Interviewer: How does an antibody grip a site that mixes exposed strands, greasy side chains and acidic groups? Our target is a putative endonuclease from Bacteroidota.

Target: MFYVYILYSESLNVYYKGFTSNVEGRLESHLLGKSDFTSKAKDWKLVYTMDFETKRLALVEEKRLKKLNRASIEKIIAK

Starting antibody Fv: VH: QVQLQQPGTELVNPGASLKMSCKTSGYTFTNGRIHWVKQTPGQGLEWIGAIRLVSGRTSYSQKFKGKATLTTDTSSSTAYMQLSSLTSEDSAVYYCARERNLSMAYWGQGTSVTVSS VL: QIVLTQSPSSLAVSVGEKVTLSCKSSQSLLFKDLGANILAWYQQKSGRSPKLLLHWASTRYSGVPDRFTGSGSGTDFTLTISSVKAEDLAVYYCQQLRDGRATFGGGTKLEIK

The predicted pose of the binder on its target:
């Protein structure tokens, strides 16, 4: 399975939208902090995730989330 | 508000099949999963399986393969579970639940199934 | 299959006491990339549907009182009720969903003296 997620950093007061994959029925590791953006803080917390059957569906959703404004992201998290 | 609506009570004969519904409302019927859970009176929760609402892809607990069949009707936002070859051991409350954030955030009220001779 | 073992199977406490419930998993529930343990806690009162209390081991679901807290990582998890109220009479279940296939613990019945 493939996962789209949103992290929140209280220290930076920002949201990060990311993607990770699952291989052979296990979640395949993507290093948190491989991105230059996530290395800017050490207090990232997961606030939202959704899984997908295919990588294509997950990447489409990740791209959509990266285009949303903050108010829209907060509505998704609050649901 | 997300709501899952289930019939309250079903009385059925041994050997019959029963198809029960779980009608969802409050969110677009999209990428989430509906889970089905069995609870025998005075006992714990047993996971039966799950179905993705749009794709119809299913997963089942090994115990319920061949007993339970999960389907969806996206036009009515309804998930279904069919139990086959009913016996008294199938008498239980059956819940549907909608997944969010990899947990079962929303639950139906349950369908109480009694299998009697 | 991931097996969840809850203890104790039942307990009785007085209002105002602190309660600690255990859930142990046969496999790690930690998703390193998510930084989260895929474990949920549910409260079920007699005659009612289960109610989500906590997800990702320690995140309270909307509307859940602060007296309910979750802790632990990997295979060992705890639900704590800091000051029990009479309304907390229920069975408490842990549940994992690490690989899209759920399993539940056997439950802990909490009674009020």
């Amino acid at each position: 399975m493939f996962y789209v997620y949103i992290l929140y950093s209280e220290s930076l007061n920002v949201y990060y939208k990311g993607f990770t994959s699952n291989v052979e029925g296990r979640l395949e590791s993507h290093l948190l902090g491989k991105s230059d953006f996530t290395s800017k803080a050490k207090d990232w917390k997961l606030v939202y995730t959704m899984d997908f059957e295919t990588k294509r569906l997950a990447l489409v959703e990740e791209k959509r989330l990266k285009k949303l404004n903050r108010a829209s992201i907060e509505k998704i998290i609050a649901k | 508000q997300v709501q899952l609506q289930q019939p309250g009570t079903e009385l059925v004969n041994p050997g019959a099949s029963l198809k029960m519904s779980c009608k969802t409302s409050g969110y677009t019927f999209t990428n989430g999963r509906i889970h089905w859970v069995k609870q025998t009176p005075g006992q714990g929760l047993e996971w039966i399986g799950a179905i993705r609402l749009v794709s119809g892809r299913t997963s089942y607990s090994q115990k319920f393969k061949g007993k339970a069949t999960l389907t969806t009707d996206t036009s009515s936002s309804t998930a279904y579970m069919q139990l086959s070859s009913l016996t008294s051991e199938d008498s239980a409350v059956y819940y549907c639940a909608r997944e969010r954030n990899l947990s079962m955030a929303y639950w139906g009220q349950g369908t109480s199934v009694t299998v009697s001779s | 299959q991931i097996v969840l073992t809850q203890s104790p199977s039942s307990l009785a406490v007085s209002v105002g006491e602190k309660v600690t419930l255990s859930c142990k998993s046969s496999q790690s529930l930690l998703f390193k990339d998510l930084g989260a343990n895929i474990l949920a806690w549910y409260q079920q009162k007699s005659g009612r549907s289960p109610k989500l209390l906590l997800h990702w081991a320690s995140t309270r679901y909307s509307g859940v009182p602060d007296r309910f807290t979750g802790s632990g990582s990997g295979t060992d998890f705890t639900l704590t009720i800091s000051s029990v109220k009479a309304e907390d009479l229920a069975v408490y279940y842990c549940q994992q969903l690490r690989d899209g296939r759920a399993t539940f613990g056997g439950g802990t019945k909490l009674e009020i003296k």

Designer: It has to cover the nonpolar patches while compensating polar groups for the water they lose. Structures and effects on binding alike come from computation here, with no experiment behind them. Numbering runs sequentially along each chain; antibody residues carry VH or VL, and the others are the target's.

Interviewer: The first round combines VH E99V, VH N101V and VL R98Y. Harmful or helpful to the complex?

Designer: Predicted to be very harmful. Originally VH E99 sits near D51, VH N101 lies against Y48 and hydrogen-bonds to the T49 backbone, and VL R98 grazes Y3. The variant has no reliable pose, so I can't apportion blame.

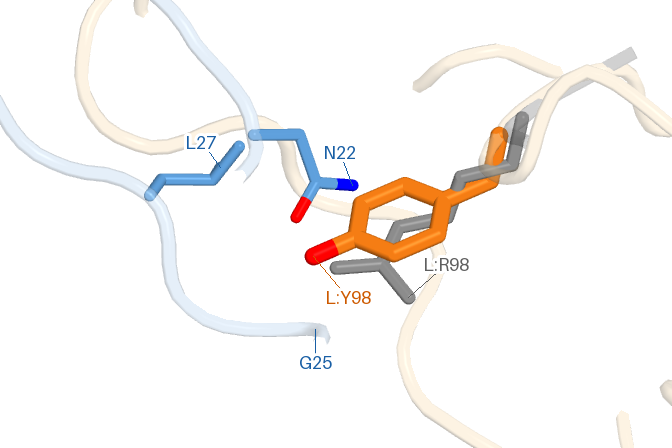
VL R98Y near target N22, G25 and L27, with the old side chain gray, the new orange and the target blue. Dashes in these pictures mark polar contacts in a single prediction; the text counts only contacts that most of the models share.

Interviewer: Would VH N101S bind less well than the starting design?

Designer: Yes, less well, by prediction. Serine at this CDR-H3 position keeps the bond to T49 but loses Y48, probably because it is too short.

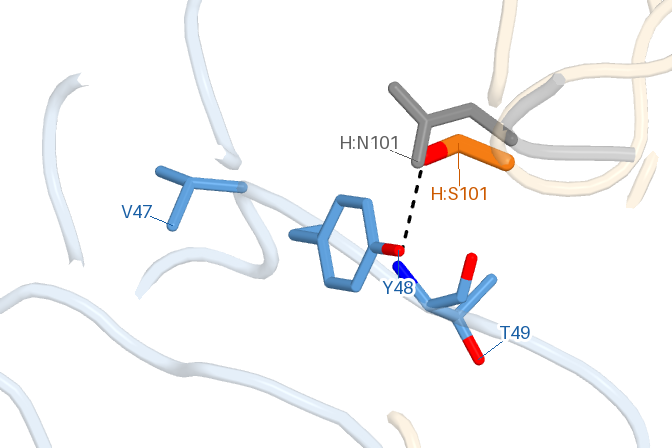
VH N101S with target V47, Y48 and T49.

Interviewer: Is VH R33Y favourable or unfavourable?

Designer: Strongly unfavourable in the model. This CDR-H1 arginine forms a salt bridge with D51, which neutral tyrosine cannot do. That may be why no dependable pose emerges.

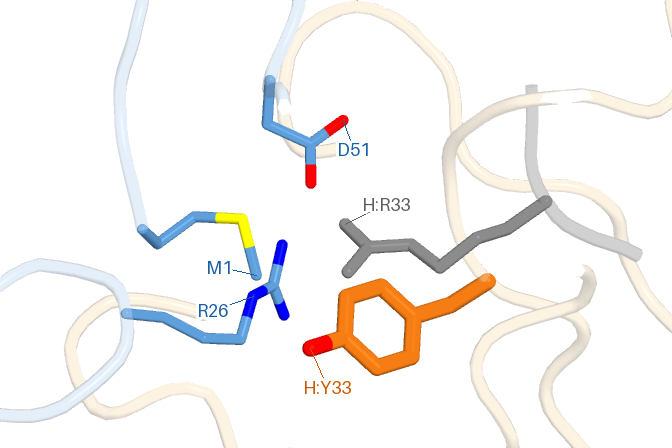
VH R33Y with target M1, R26 and D51.

Interviewer: What is the expected outcome of VH E99Q?

Designer: Likely improved, and it becomes the working design. Glutamate puts a negative charge beside D51; glutamine, similar in size but neutral, hydrogen-bonds to it, plausibly turning repulsion into attraction. Elsewhere, the VL D99 backbone gains a bond to Y3, while VH N31 loses one to the D51 backbone.

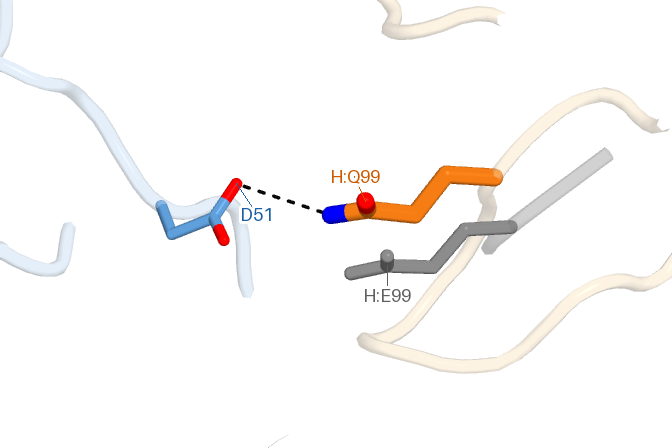
VH E99Q with target D51.

Interviewer: Does VL A36V harm or help?

Designer: Neither; it is predicted to be roughly neutral and isn't kept. Valine in CDR-L1 nestles against L46, which alanine only brushes, but the VL D99 bond to Y3 disappears, perhaps cancelling the gain.

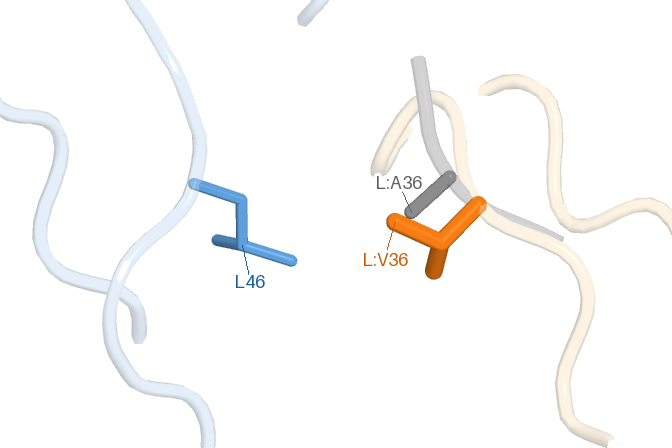
VL A36V with target L46.

Interviewer: Would VH N101H, VL K32F and VL D99N together weaken binding?

Designer: No, the computed binding is about the same, so the working design stands. Histidine keeps Y48 but loses the T49 bond. Phenylalanine, replacing a lysine with no lasting contact, lies against Y3, T20, L27, S29 and L31. VL N99 keeps the bond to Y3 but drops one to N22. Gains and losses may balance.

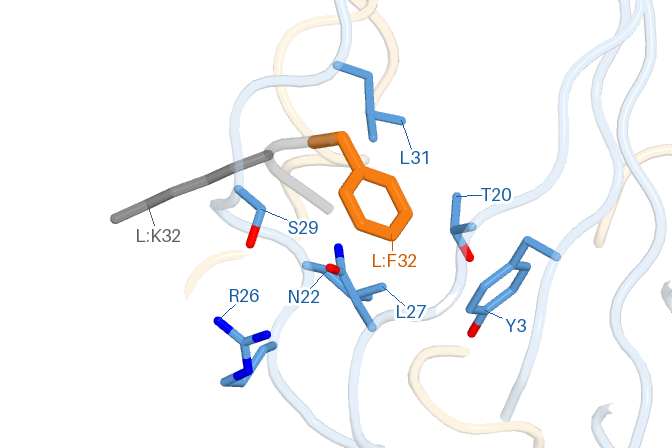
VL K32F with target Y3, T20, L27, S29 and L31.

Interviewer: Are VH L102S, VL L34T and VL D99S favourable as a set?

Designer: Very unfavourable, the prediction says. VH L102 in CDR-H3 covers Y3, T49 and D51, whereas serine only hydrogen-bonds to T49. VL T34 keeps L46 but loses Y5, and VL S99 gives up the bonds to Y3 and N22. These shorter side chains probably cover too little, though their effects can't be separated.

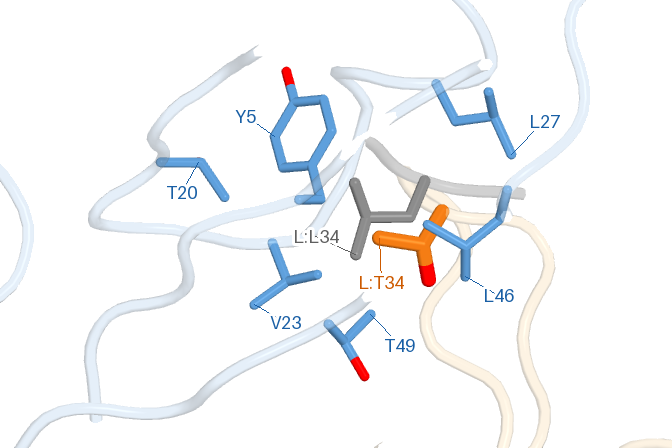
VL L34T with target Y5, L46 and T49.

Interviewer: What do you expect from VH R33Y, VH R100K and VL K32D?

Designer: Likely much impaired, with no trustworthy pose. In the working design VH R33 pairs with D51 and E53, VH R100 hydrogen-bonds to the backbone of I76, I77 and K79, and VL K32 has no stable partner. VH R33Y is already damaging alone, so this says little about the other two.

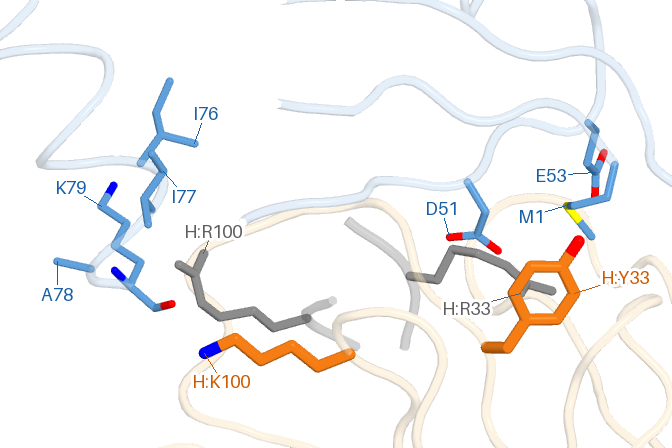
VH R100K and VH R33Y with target D51, E53, I76, I77 and K79.

Interviewer: Is VH L102V harmful or helpful?

Designer: Very harmful, as modelled. Valine retains T49 but loses Y3 and D51. It is still hydrophobic, which suggests that leucine's reach and shape matter.

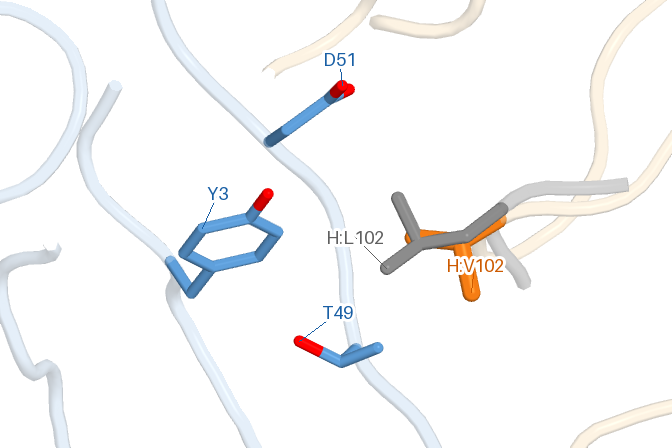
VH L102V with target Y3, T49 and D51.

Interviewer: Would a variant with VH R57S, VL D33N and VL L97N bind less well?

Designer: No, it is predicted to bind better, and becomes the working design. VH S57 touches E53 as arginine did, and VL N97 grazes D51 where leucine had no regular partner. VL N33 keeps aspartate's bond to T20 and adds bonds to the backbone of N22, V23 and G25, two through its own backbone. A neutral amide may suit those carbonyls better than an acid, but no mutation here is isolated. VH L102 also gains M50, and the VL K32 backbone bonds to V23.

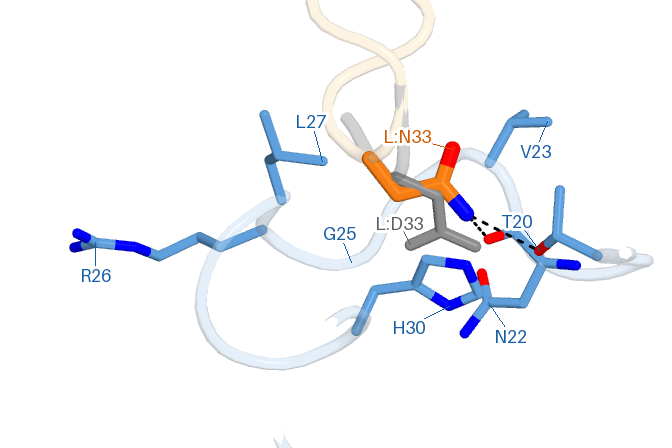
VL D33N with target T20, N22, V23, G25 and H30.

Interviewer: Favourable or unfavourable: VH R100N, VL L30F and VL F31L?

Designer: Unfavourable, by the computation. Asparagine trades arginine's bonds to the I76 and I77 backbone for one to that of K79. VL F30 loses a faint contact with V23, and VL L31 keeps Y3 but not V23. Loosening at either the helix end or the loop could be responsible.

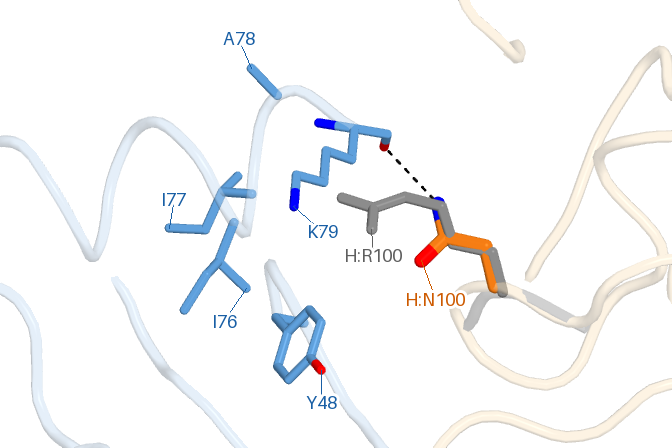
VH R100N with target I76, I77 and K79.

Interviewer: How should VL L34W, VL Y61W and VL R98L compare with the working design?

Designer: Binding is likely impaired. VL W34 spreads from Y5 onto Y3, T20, L46 and T49, and VL W61 newly skims K79. But VL L98 forfeits arginine's salt bridge to E24, and VL F31 and VL K32 lose V23. The added bulk apparently doesn't repay those losses.

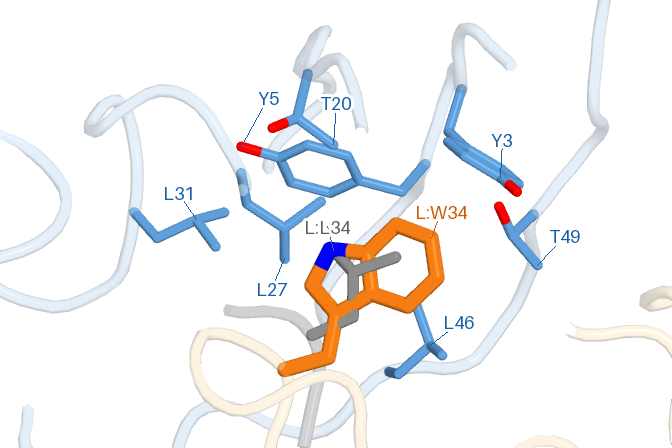
VL L34W with target Y3, Y5, T20, L46 and T49.

Interviewer: Does VH L102D help or harm?

Designer: It is predicted to harm. Leucine's contacts with Y3, T49, M50 and D51 shrink to a light touch on T49, and a negative charge near D51 is probably unwelcome. The contacts don't explain why it costs less than valine does.

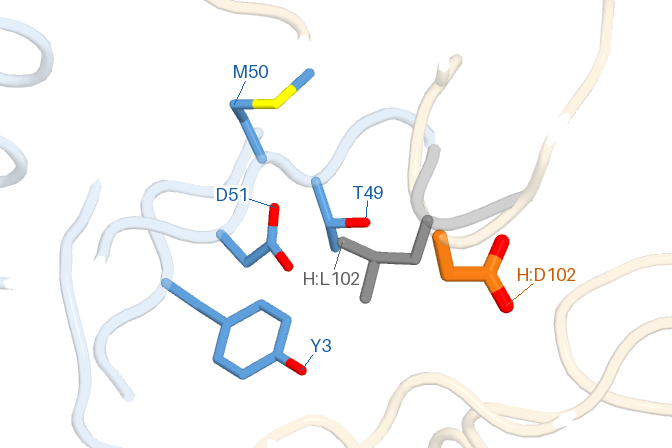
VH L102D with target Y3, T49, M50 and D51.

Interviewer: Would VL N33Q bind less well?

Designer: No, about as well in the model, and it isn't adopted. The longer amide rests on T20 and E28 without asparagine's hydrogen bonds, while VL F31 gains T20 and N22 and VL L34 gains L46. That particular bond network therefore seems replaceable.

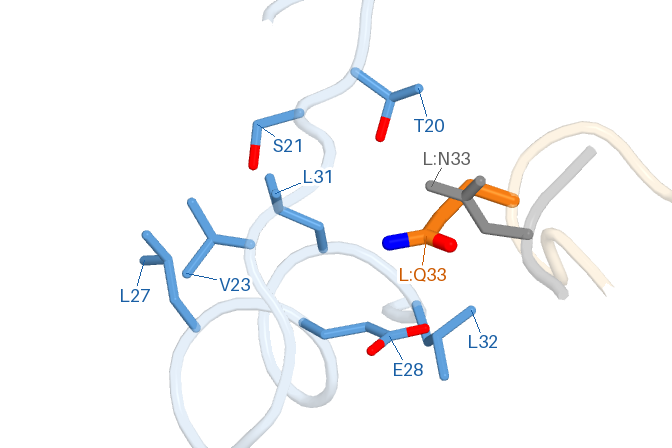
VL N33Q with target T20, V23 and E28.

Interviewer: Is VL D99N by itself favourable or unfavourable?

Designer: Neither; the prediction looks neutral, so aspartate stays. This CDR-L3 residue now only skirts M1 and Y3, and asparagine just M1, so its charge probably matters little.

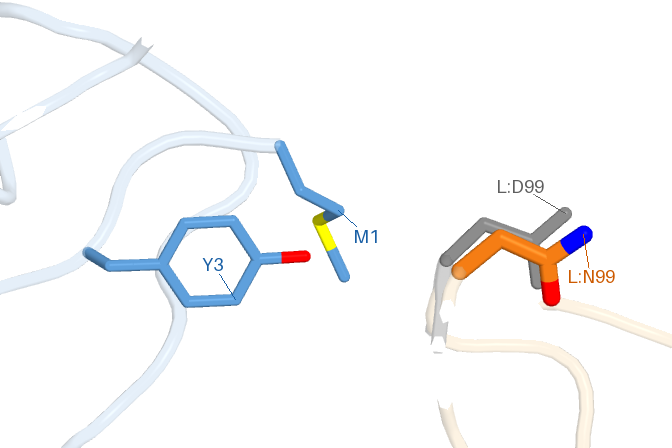
VL D99N with target M1 and Y3.

Interviewer: What is expected of VH L102P?

Designer: Likely severely impaired. No convincing pose remains. Proline lacks leucine's reach across Y3, T49, M50 and D51, and may also distort CDR-H3.

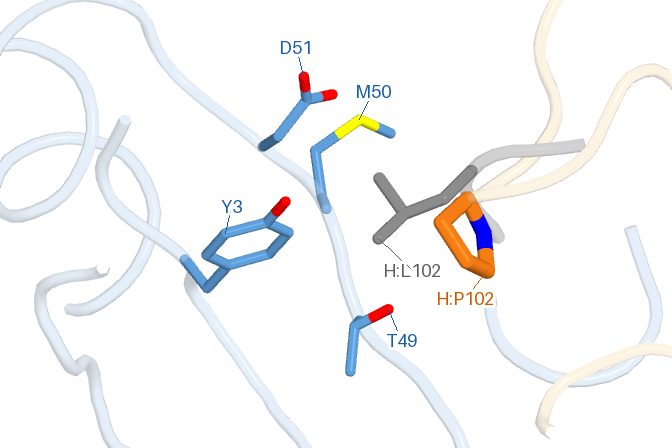
VH L102P with target Y3, T49, M50 and D51.

Interviewer: Are VH S57R, VL K32R and VL N97W together harmful or helpful?

Designer: Harmful, according to the model. The restored VH R57 still touches E53. VL R32 keeps the backbone bond to V23 and adds one to L27, but loses lysine's contact with E24. VL W97 goes from grazing D51 to hydrogen-bonding it, while VH Q99 loses that partner and VL R98 loses its bond to Y3. Crowding around D51 is one possible cause.

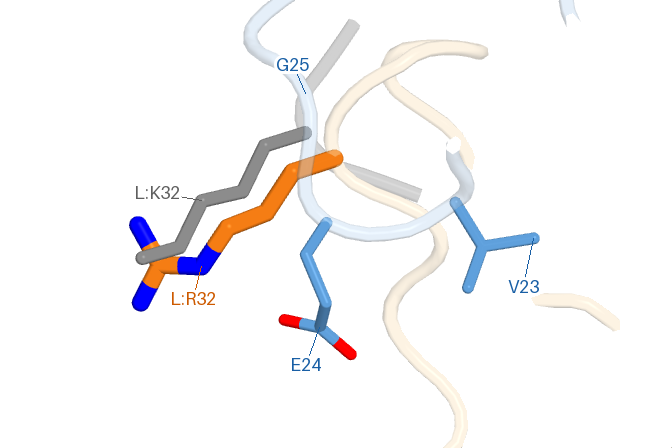
VL K32R with target V23, E24 and G25.

Interviewer: Would VL K32R alone bind less well?

Designer: No, predicted binding is comparable, so lysine stays. Arginine keeps V23 and E24 and adds bonds to the backbone of E24 and L27, without evident benefit. The previous round's loss thus probably involves the other mutations.

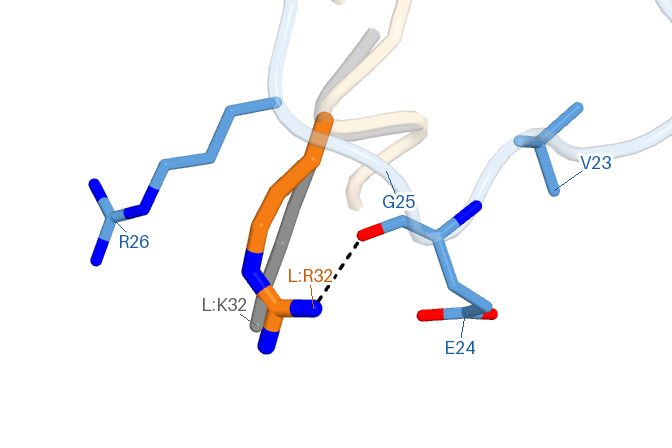
VL K32R with target V23, E24, G25 and R26.

Interviewer: Which design is best overall?

Designer: The one carrying VH E99Q, VH R57S, VL D33N and VL L97N. It has a confidently modelled interface and is predicted to bind far better than the start.

Final design: VH: QVQLQQPGTELVNPGASLKMSCKTSGYTFTNGRIHWVKQTPGQGLEWIGAIRLVSGSTSYSQKFKGKATLTTDTSSSTAYMQLSSLTSEDSAVYYCARQRNLSMAYWGQGTSVTVSS VL: QIVLTQSPSSLAVSVGEKVTLSCKSSQSLLFKNLGANILAWYQQKSGRSPKLLLHWASTRYSGVPDRFTGSGSGTDFTLTISSVKAEDLAVYYCQQNRDGRATFGGGTKLEIK

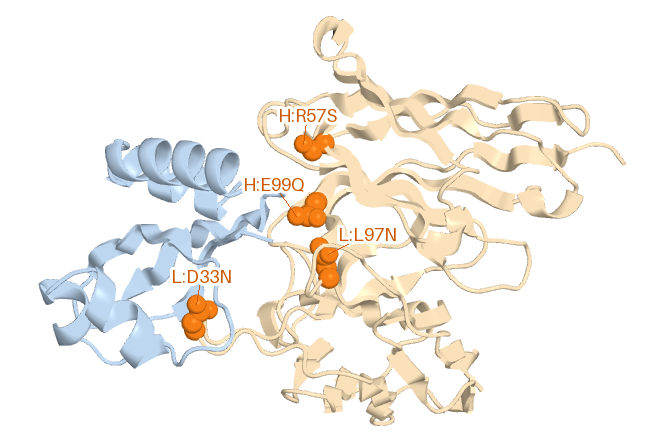
The whole final complex, with the target pale blue, the antibody pale orange and side chains that differ from the start as orange spheres.

Interviewer: What does this target want from a binder?

Designer: The predictions favor positive and neutral hydrogen-bond donors around D51 and E53: arginine at VH 33, alongside VH R52, and glutamine at VH 99. On the strands, they favor leucine at VH 102 and a side chain reaching Y48 at VH 101, such as asparagine. VL W56 covers L46 to T49, though it is never varied.

VH R100 at the target's C-terminus and VL F31 and VL R98 by the V23 and E24 loop look worth keeping, but they change only in combinations. Either amide suits VL 33, and VL 32, VL 36 and VL 99 tolerate conservative swaps. Avoid acids near D51, losing the VH R33 charge, shortening VH 102, and assuming that extra contacts mean stronger predicted binding.